An aspartate on a helix, flanked by other acidic side chains, marked this site on D-ribose pyranase from Clostridia. The binder was a 121-residue nanobody, numbered sequentially rather than by an antibody scheme. All structures and outcomes here were computed, and none was tested experimentally.

Target: MIKKGILHPQLKHVLTSIGHQDFLAMVDSGYCVPLGVERVDLAFLPNIPTMLQVLDGVLDELAVEKIILAEEIHEHAPEFLEEVRKRFPEGFPIEFVPHVQLKELIKQSKAVVRTGDFGTHYGNMVLVAGCVY

Starting binder: QVQLVETGGGSVQAGDSLTLSCAASERVSSFTLMGWYRQVPGKEREPVAALRVVTDRTNYADSVEGRFTISRDNAKNTMYLRMSSLKPEDTAVYYCAARVSSDDRPGRYYWGQGTQVTVSS

Backbone model:
Amino acid sequence: MIKKGILHPQLKHVLTSIGHQDFLAMVDSGYCVPLGVERVDLAFLPNIPTMLQVLDGVLDELAVEKIILAEEIHEHAPEFLEEVRKRFPEGFPIEFVPHVQLKELIKQSKAVVRTGDFGTHYGNMVLVAGCVY
Amino acid sequence: QVQLVETGGGSVQAGDSLTLSCAASERVSSFTLMGWYRQVPGKEREPVAALRVVTDRTNYADSVEGRFTISRDNAKNTMYLRMSSLKPEDTAVYYCAARVSSDDRPGRYYWGQGTQVTVSS
């Protein structure tokens, strides 16, 4: 029987414990995860898993009402941004902030998921948990 | 390529019940999320109810909690919104939605064309 869903136990537990408007951060493999924030390490090899693979798994299980990205993504990773947009319905709230501000929001997250993302500049993100979505 | 078709809309009196159906062109077991949204003319489409298939969790907008129930029937490839204790404020076009993702393609949302629900006082 084929089973779907996140198999990683720590990540699964984080997703079931996140409440409305909590932050979940997803970061590249080289990101320096802040002390005092729960760290979920998924990085195995460069781009395994990719940021988008982790995003798809999370979106299948977590209601997300808004996503926060770095403003710099528009210039530095426009193709990656388009792939991110495809994962959300039309009109979905996407907030862009300077990367330095995004790093402060990541510190406020209930958890930081370190993906295998390698080579995507300014692709880190904060997911804001929702009630219905 | 996924087609969703809503049925069951209509005009009813306040306090009545109504059940909406959403037939899918693919197996509903392939969906990761099923949901209902509604839209009043001139306003943004708003979420009403969602079922996340992977976790079997349901969520409702505050305005309908306790009155509406989302469900599915995998054998019929259909999802449902059972609406009870209807109020004039529930008058809207109701859309079903589904999220489909797989190992080899990005997650995407699909929408039906909508069905009108009108609740008279």

That aspartate was the target's Asp60, which the binder met with Thr32, Arg99 and Ser101. Each trial mutated the parent sequence, meaning the best binder up to that point.

Trial 1 was S29D/L33N/G107A. Ser29 had no lasting contact, Leu33 grazed target Tyr133, and the Gly107 backbone hydrogen-bonded to target Asp56. Note on these mutations: they weakened predicted affinity. No reliable complex emerged, so the cause stayed open.

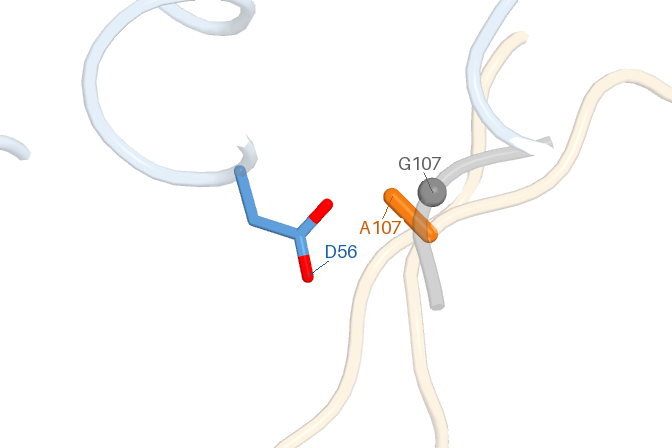
G107A beside target Asp56, with the old side chain gray, the new one orange and target residues blue. Throughout, dashed lines are the polar contacts of just the one model drawn; the text goes by what most predictions agree on, which may be fewer bonds.

Trial 2 was S30Q/R52L. The Ser30 backbone hydrogen-bonded to target Lys4, while Arg52 lay against target Glu61, Leu62 and Ala63 and bonded to the Leu62 backbone. Given these mutations, the binder was expected to bind far worse. Its placement was uncertain; leucine may have been too short to cover the same surface.

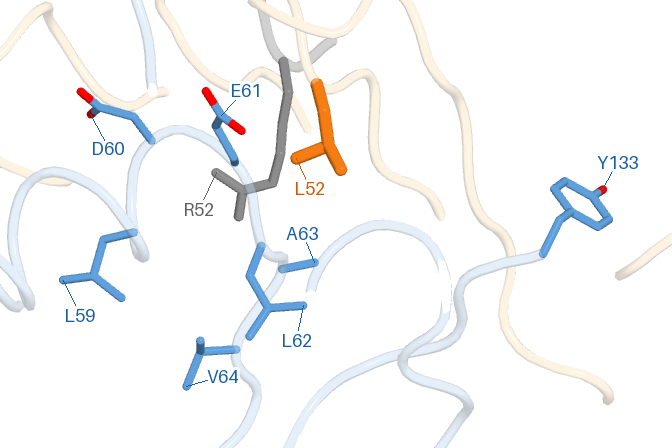
R52L with target Leu59 to Val64 and Tyr133.

Trial 3 was T55V/Y109W. Thr55 rested on target Glu61, and Tyr109 on target Phe88 and Pro89. The sequence containing both bound far more tightly in the model and became the parent. Val55 and Trp109 kept those contacts, and Trp109 added a hydrogen bond to the target's Arg87 backbone. Binder Arg108 gained a salt bridge to target Glu83, despite approaching the like-charged Arg87, while binder Arg52 lost its Leu62 bond. The indole's broad face and NH donor plausibly suited this loop, though neither mutation was tried alone.

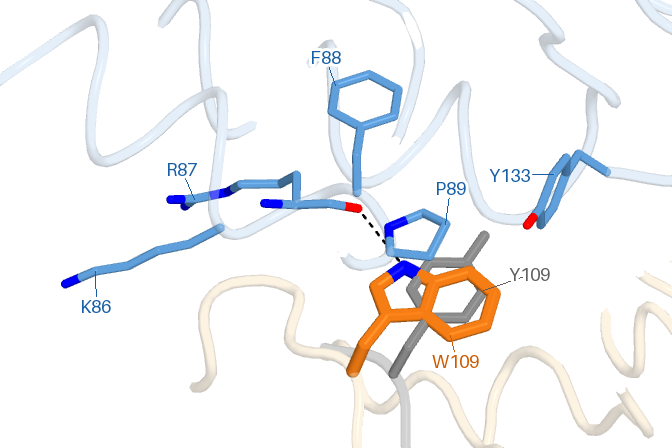
Y109W with target Lys86 to Pro89 and Tyr133.

Trial 4 was T32N/R52N/S101I. Thr32 hydrogen-bonded to target Asp60, Arg52 covered target Glu61 to Ala63 and bonded to the Tyr133 backbone, and Ser101 brushed target Asp56 and Asp60. A quick computed pass suggested that the set hurt binding badly. No dependable pose remained, perhaps because Asn52 lacked reach and Ile101 put hydrocarbon beside carboxylates.

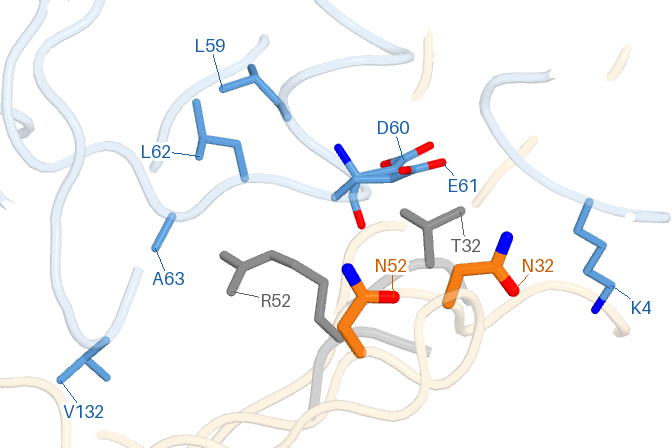
R52N and T32N laid onto the parent's pose, near target Lys4 and Leu59 to Ala63.

Trial 5 was T32S/V54L/R99N. Thr32 held target Asp60, Val54 touched target Lys4 and Glu61, and Arg99 formed salt bridges to target Asp56 and Asp60. In predicted binding, this was a large step backward. The model could not settle on a complex. Removing the positive charge between the aspartates was a likely contributor.

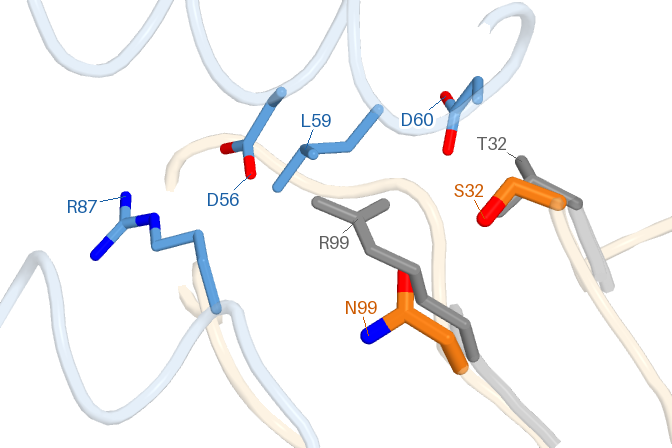
R99N and T32S laid onto the parent's pose, near target Asp56, Leu59, Asp60 and Arg87.

Trial 6 was S29G/N59S/G107D. Ser29 skimmed target Lys4, Asn59 hydrogen-bonded to the target's Cys131 backbone, and Gly107 bonded to target Asp56. The variant was modelled as a severely compromised binder, with no trustworthy pose. Asp107 may have been crowded and repelled by Asp56, and Ser59 may have fallen short of Cys131.

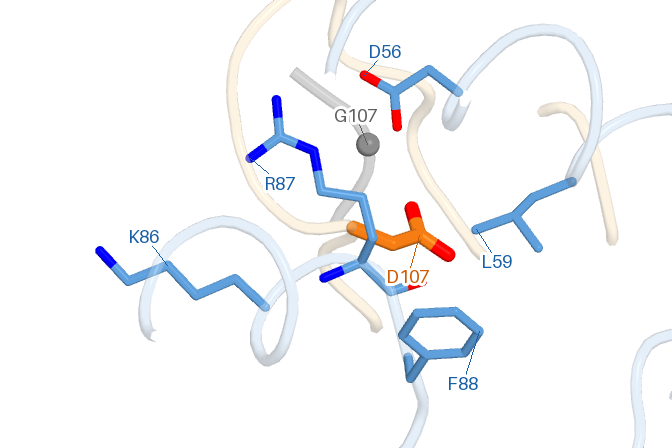
G107D laid onto the parent's pose, near target Asp56, Leu59 and Lys86 to Phe88.

Trial 7 was S30D/L33I/V53L, at positions with no persistent target contact in the parent. Note on this set: it improved predicted affinity and was carried forward. Asp30 lightly touched target Lys4, Ile33 grazed target Leu59, Leu53 stayed clear, and binder Trp111 gained contact with target Glu90. Attraction to the lysine may have helped, but such light contacts explained little.

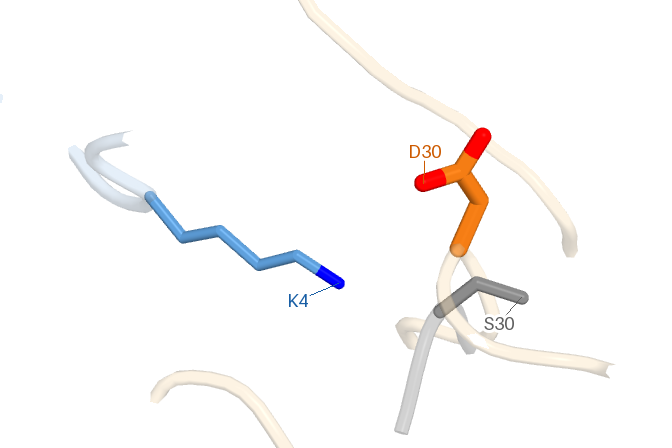
S30D beside target Lys4.

Trial 8 was T32Y/R52N/R99H. Thr32 bonded to target Asp60, Arg52 ran along target Leu59 to Ala63, and Arg99 bridged target Asp56 and Asp60. With these mutations, much poorer binding was expected. No credible complex formed. Histidine, shorter and mostly neutral, probably could not replace the salt bridges, though all three mutations disturbed the surroundings of Asp60.

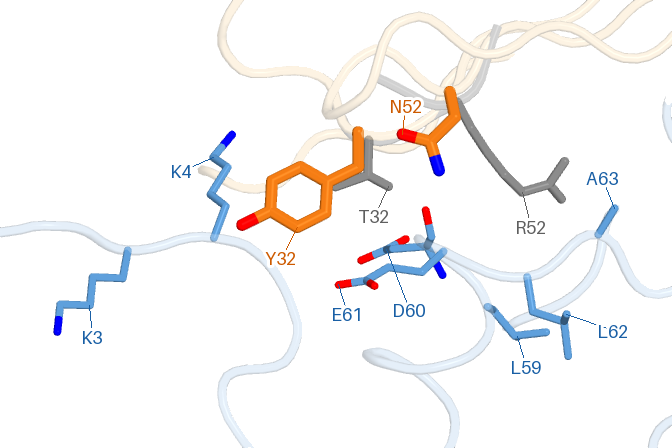
R52N and T32Y laid onto the parent's pose, near target Lys4 and Leu59 to Ala63.

Trial 9 was T32N/S101L/G107I. Thr32 bonded to target Asp60, Gly107 bonded to target Asp56, and Ser101 brushed both aspartates. This sequence bound far more loosely in the prediction. Asn32 kept the Asp60 bond, but Leu101 pressed on Asp56, and Ile107 met target Arg87 and lost the backbone bond. Binder Arg52 left target Asp60 and Leu62, suggesting that added bulk had shifted the interface.

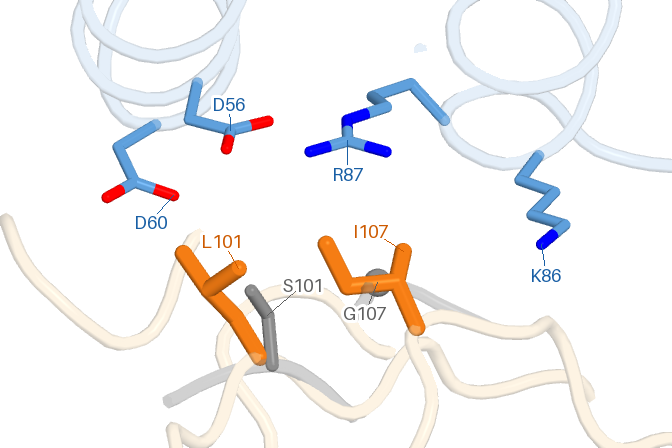
G107I and S101L near target Asp56, Asp60, Lys86 and Arg87, with the old binder laid onto the new pose.

Trial 10 was S29E/R52I/R108H. Ser29 was free of the target, Arg52 followed target Leu59 to Ala63, and Arg108 paired with target Glu83. On a quick computed pass, the set seemed very harmful to binding. The binder adopted a different pose, with Ile52 against target Gln101 and Leu105, and Glu29 and His108 unengaged. Losing both arginines probably loosened its hold on the original site.

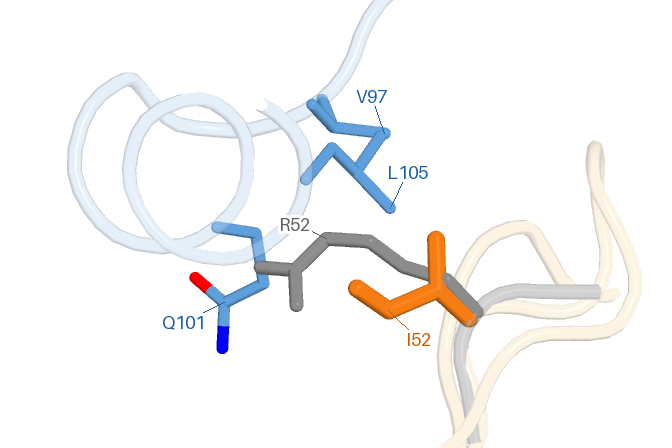
R52I near target Val97, Gln101 and Leu105, with the old binder laid onto the new pose.

Trial 11 was S29E/F31L/M34V, in CDR1, where none of the three residues consistently touched the target. In predicted binding, it was an improvement and became the parent. The new side chains made no lasting contact either, so contacts did not explain the gain; an effect on loop shape was possible.

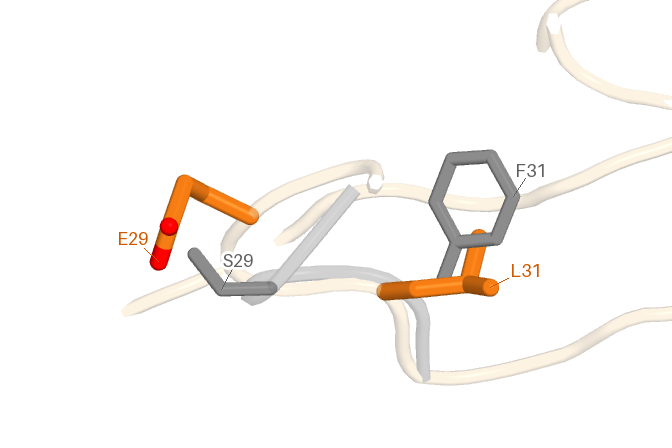
S29E and F31L, with no target residue close enough to be drawn.

Trial 12 was R52I/R99N. Arg52 hydrogen-bonded to the backbones of target Leu59, Leu62 and Tyr133, and Arg99 paired with target Asp56 and Asp60. The variant behaved as a much weaker binder in the model. The pose changed, taking Ile52 to target Gln101 and Leu105, and Asn99 to target Pro98. Short, neutral replacements apparently could not hold the acidic patch.

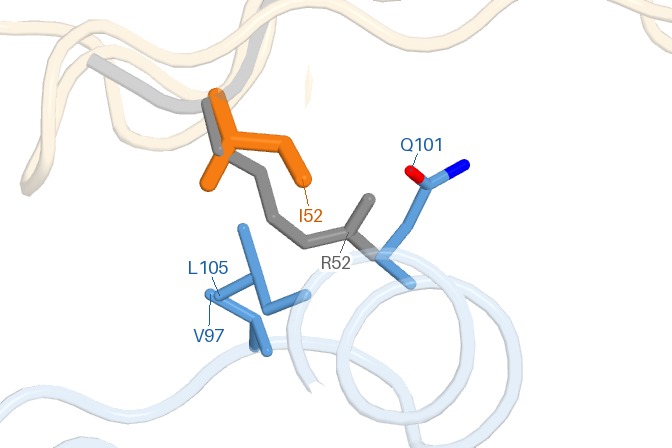
R52I near target Val97, Gln101 and Leu105, with the old binder laid onto the new pose.

Trial 13 was T32K/G107Y. Thr32 bonded to target Asp60, and the Gly107 backbone to target Asp56. Note on this pair: it sharply weakened predicted affinity. Lys32 formed a salt bridge and Tyr107 a hydrogen bond with Asp60, but the Asp56 bond vanished, and binder Arg52 lost its Leu59 bond and Asp60 contact. The larger side chains seemed to displace better interactions than they supplied.

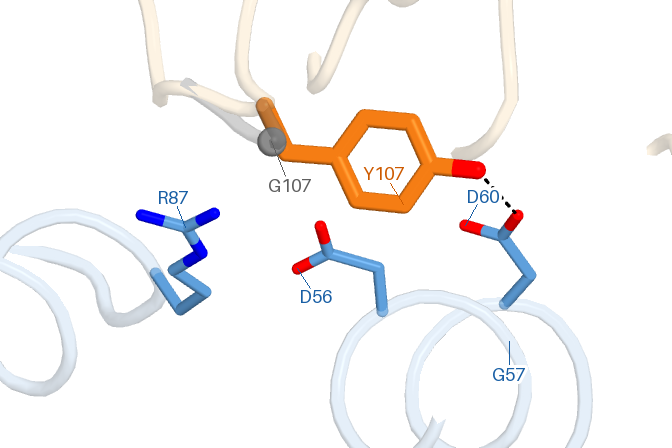
G107Y with target Asp56, Gly57, Asp60 and Arg87.

Trial 14 was D30Y/V55L/R99Y. In this parent, Asp30 formed a salt bridge with target Lys4, Val55 rested on target Glu61, and Arg99 bridged target Asp56 and Asp60. Given these mutations, the binder would likely bind far worse, by prediction. No convincing pose was found, plausibly because neutral tyrosines removed the charge pairing at both positions.

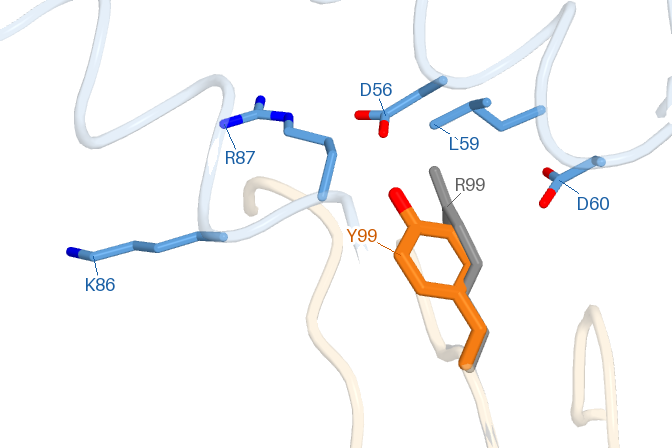
R99Y laid onto the parent's pose, near target Asp56, Leu59, Asp60, Lys86 and Arg87.

Trial 15 was R105E/G107K. Arg105 grazed target Asp56, to which Gly107 was hydrogen-bonded. The sequence containing both was computed to bind much more loosely. Glu105 made no lasting contact, Lys107 leaned on Asp56 without the backbone bond, and binder Arg99 lost contact with target Leu59. Even a complementary charge seemed unable to replace glycine's close approach, though Glu105 may also have been repelled.

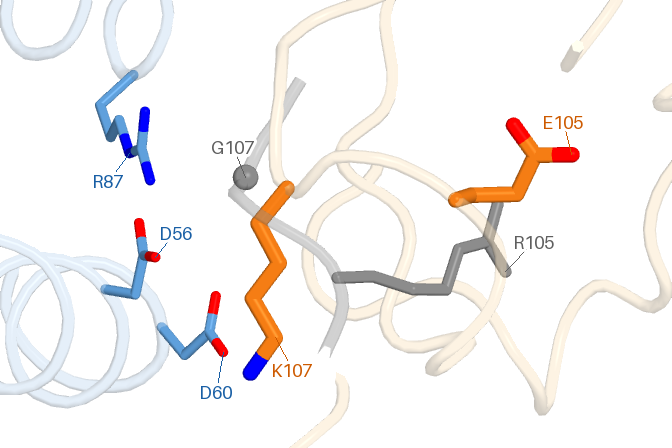
G107K and R105E with target Asp56, Asp60 and Arg87.

Trial 16 was R52H/V54Y/R99E. Arg52 covered target Asp60 to Ala63, Val54 touched target Lys4 and Glu61, and Arg99 paired with target Asp56 and Asp60. A quick computed pass indicated serious damage to binding. The complex could not be placed reliably, and repulsion between Glu99 and the aspartates was a likely factor.

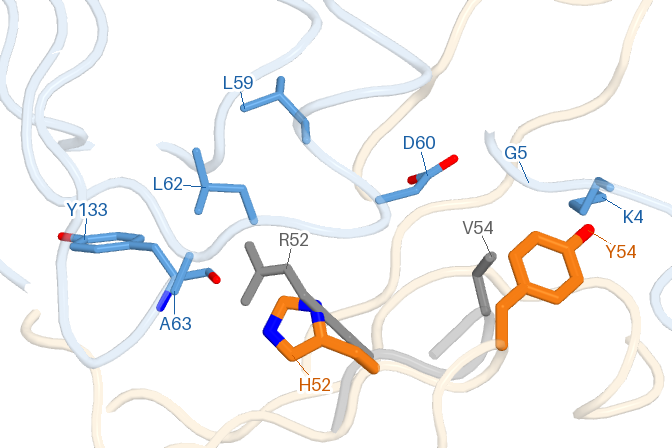
R52H and V54Y laid onto the parent's pose, near target Lys4, Leu59, Asp60, Leu62, Ala63 and Tyr133.

Trial 17 was R52F/D103H. Arg52 covered target Asp60 to Ala63 and bonded to nearby backbone, while Asp103 brushed target Gln53. In predicted binding, this was roughly neither a gain nor a loss, and the parent was kept. Phe52 covered the same stretch without hydrogen bonds, and His103 was unengaged. Surface coverage may therefore have mattered more than charge at position 52.

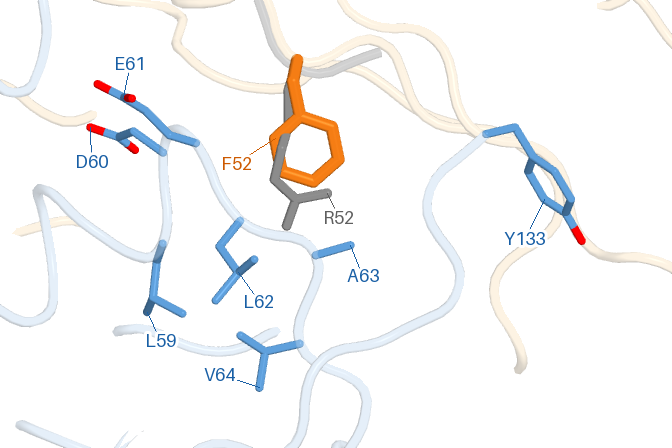
R52F with target Leu59 to Val64 and Tyr133.

The best design came from trial 11 and carried S29E/S30D/F31L/L33I/M34V/V53L/T55V/Y109W. It was predicted to bind far better than the start, with a confidently modelled interface.

Final binder: QVQLVETGGGSVQAGDSLTLSCAASERVEDLTIVGWYRQVPGKEREPVAALRLVVDRTNYADSVEGRFTISRDNAKNTMYLRMSSLKPEDTAVYYCAARVSSDDRPGRWYWGQGTQVTVSS

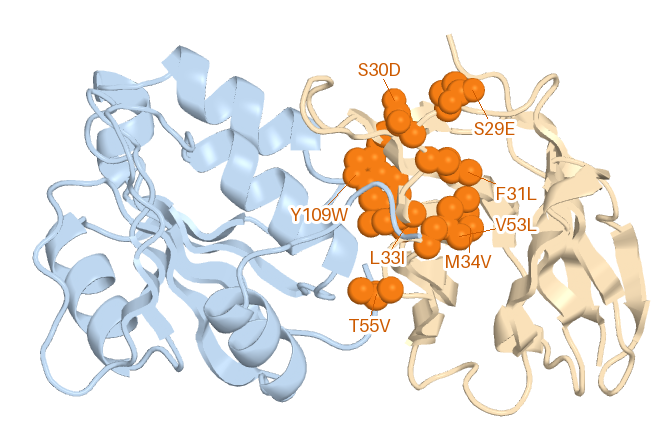
The final complex, with the target pale blue, the binder pale orange and side chains that differ from the start as orange spheres.

The predictions favored a binder built around the target's Asp56 and Asp60, with arginine at 99 to pair with both, threonine at 32 to bond to Asp60, and glycine at 107 to bring the backbone up to Asp56. Every variant altering one of these fared worse, though always alongside other mutations. Position 52 suited a long or broad side chain, arginine or phenylalanine, across target Asp60 to Ala63.

Around that center, the favored binder set Trp109 and Trp111 against the target's Phe88 to Glu90 loop, Val54 and Val55 against Glu61, Asp30 against Lys4, and Arg108 against Glu83. Its Tyr37, Pro47 and Asn59 met target Cys131 to Tyr133. The predictions argued against neutral or acidic residues at 99, smaller side chains at 52, and added bulk at 32, 101 or 107, even where that bulk made new contacts.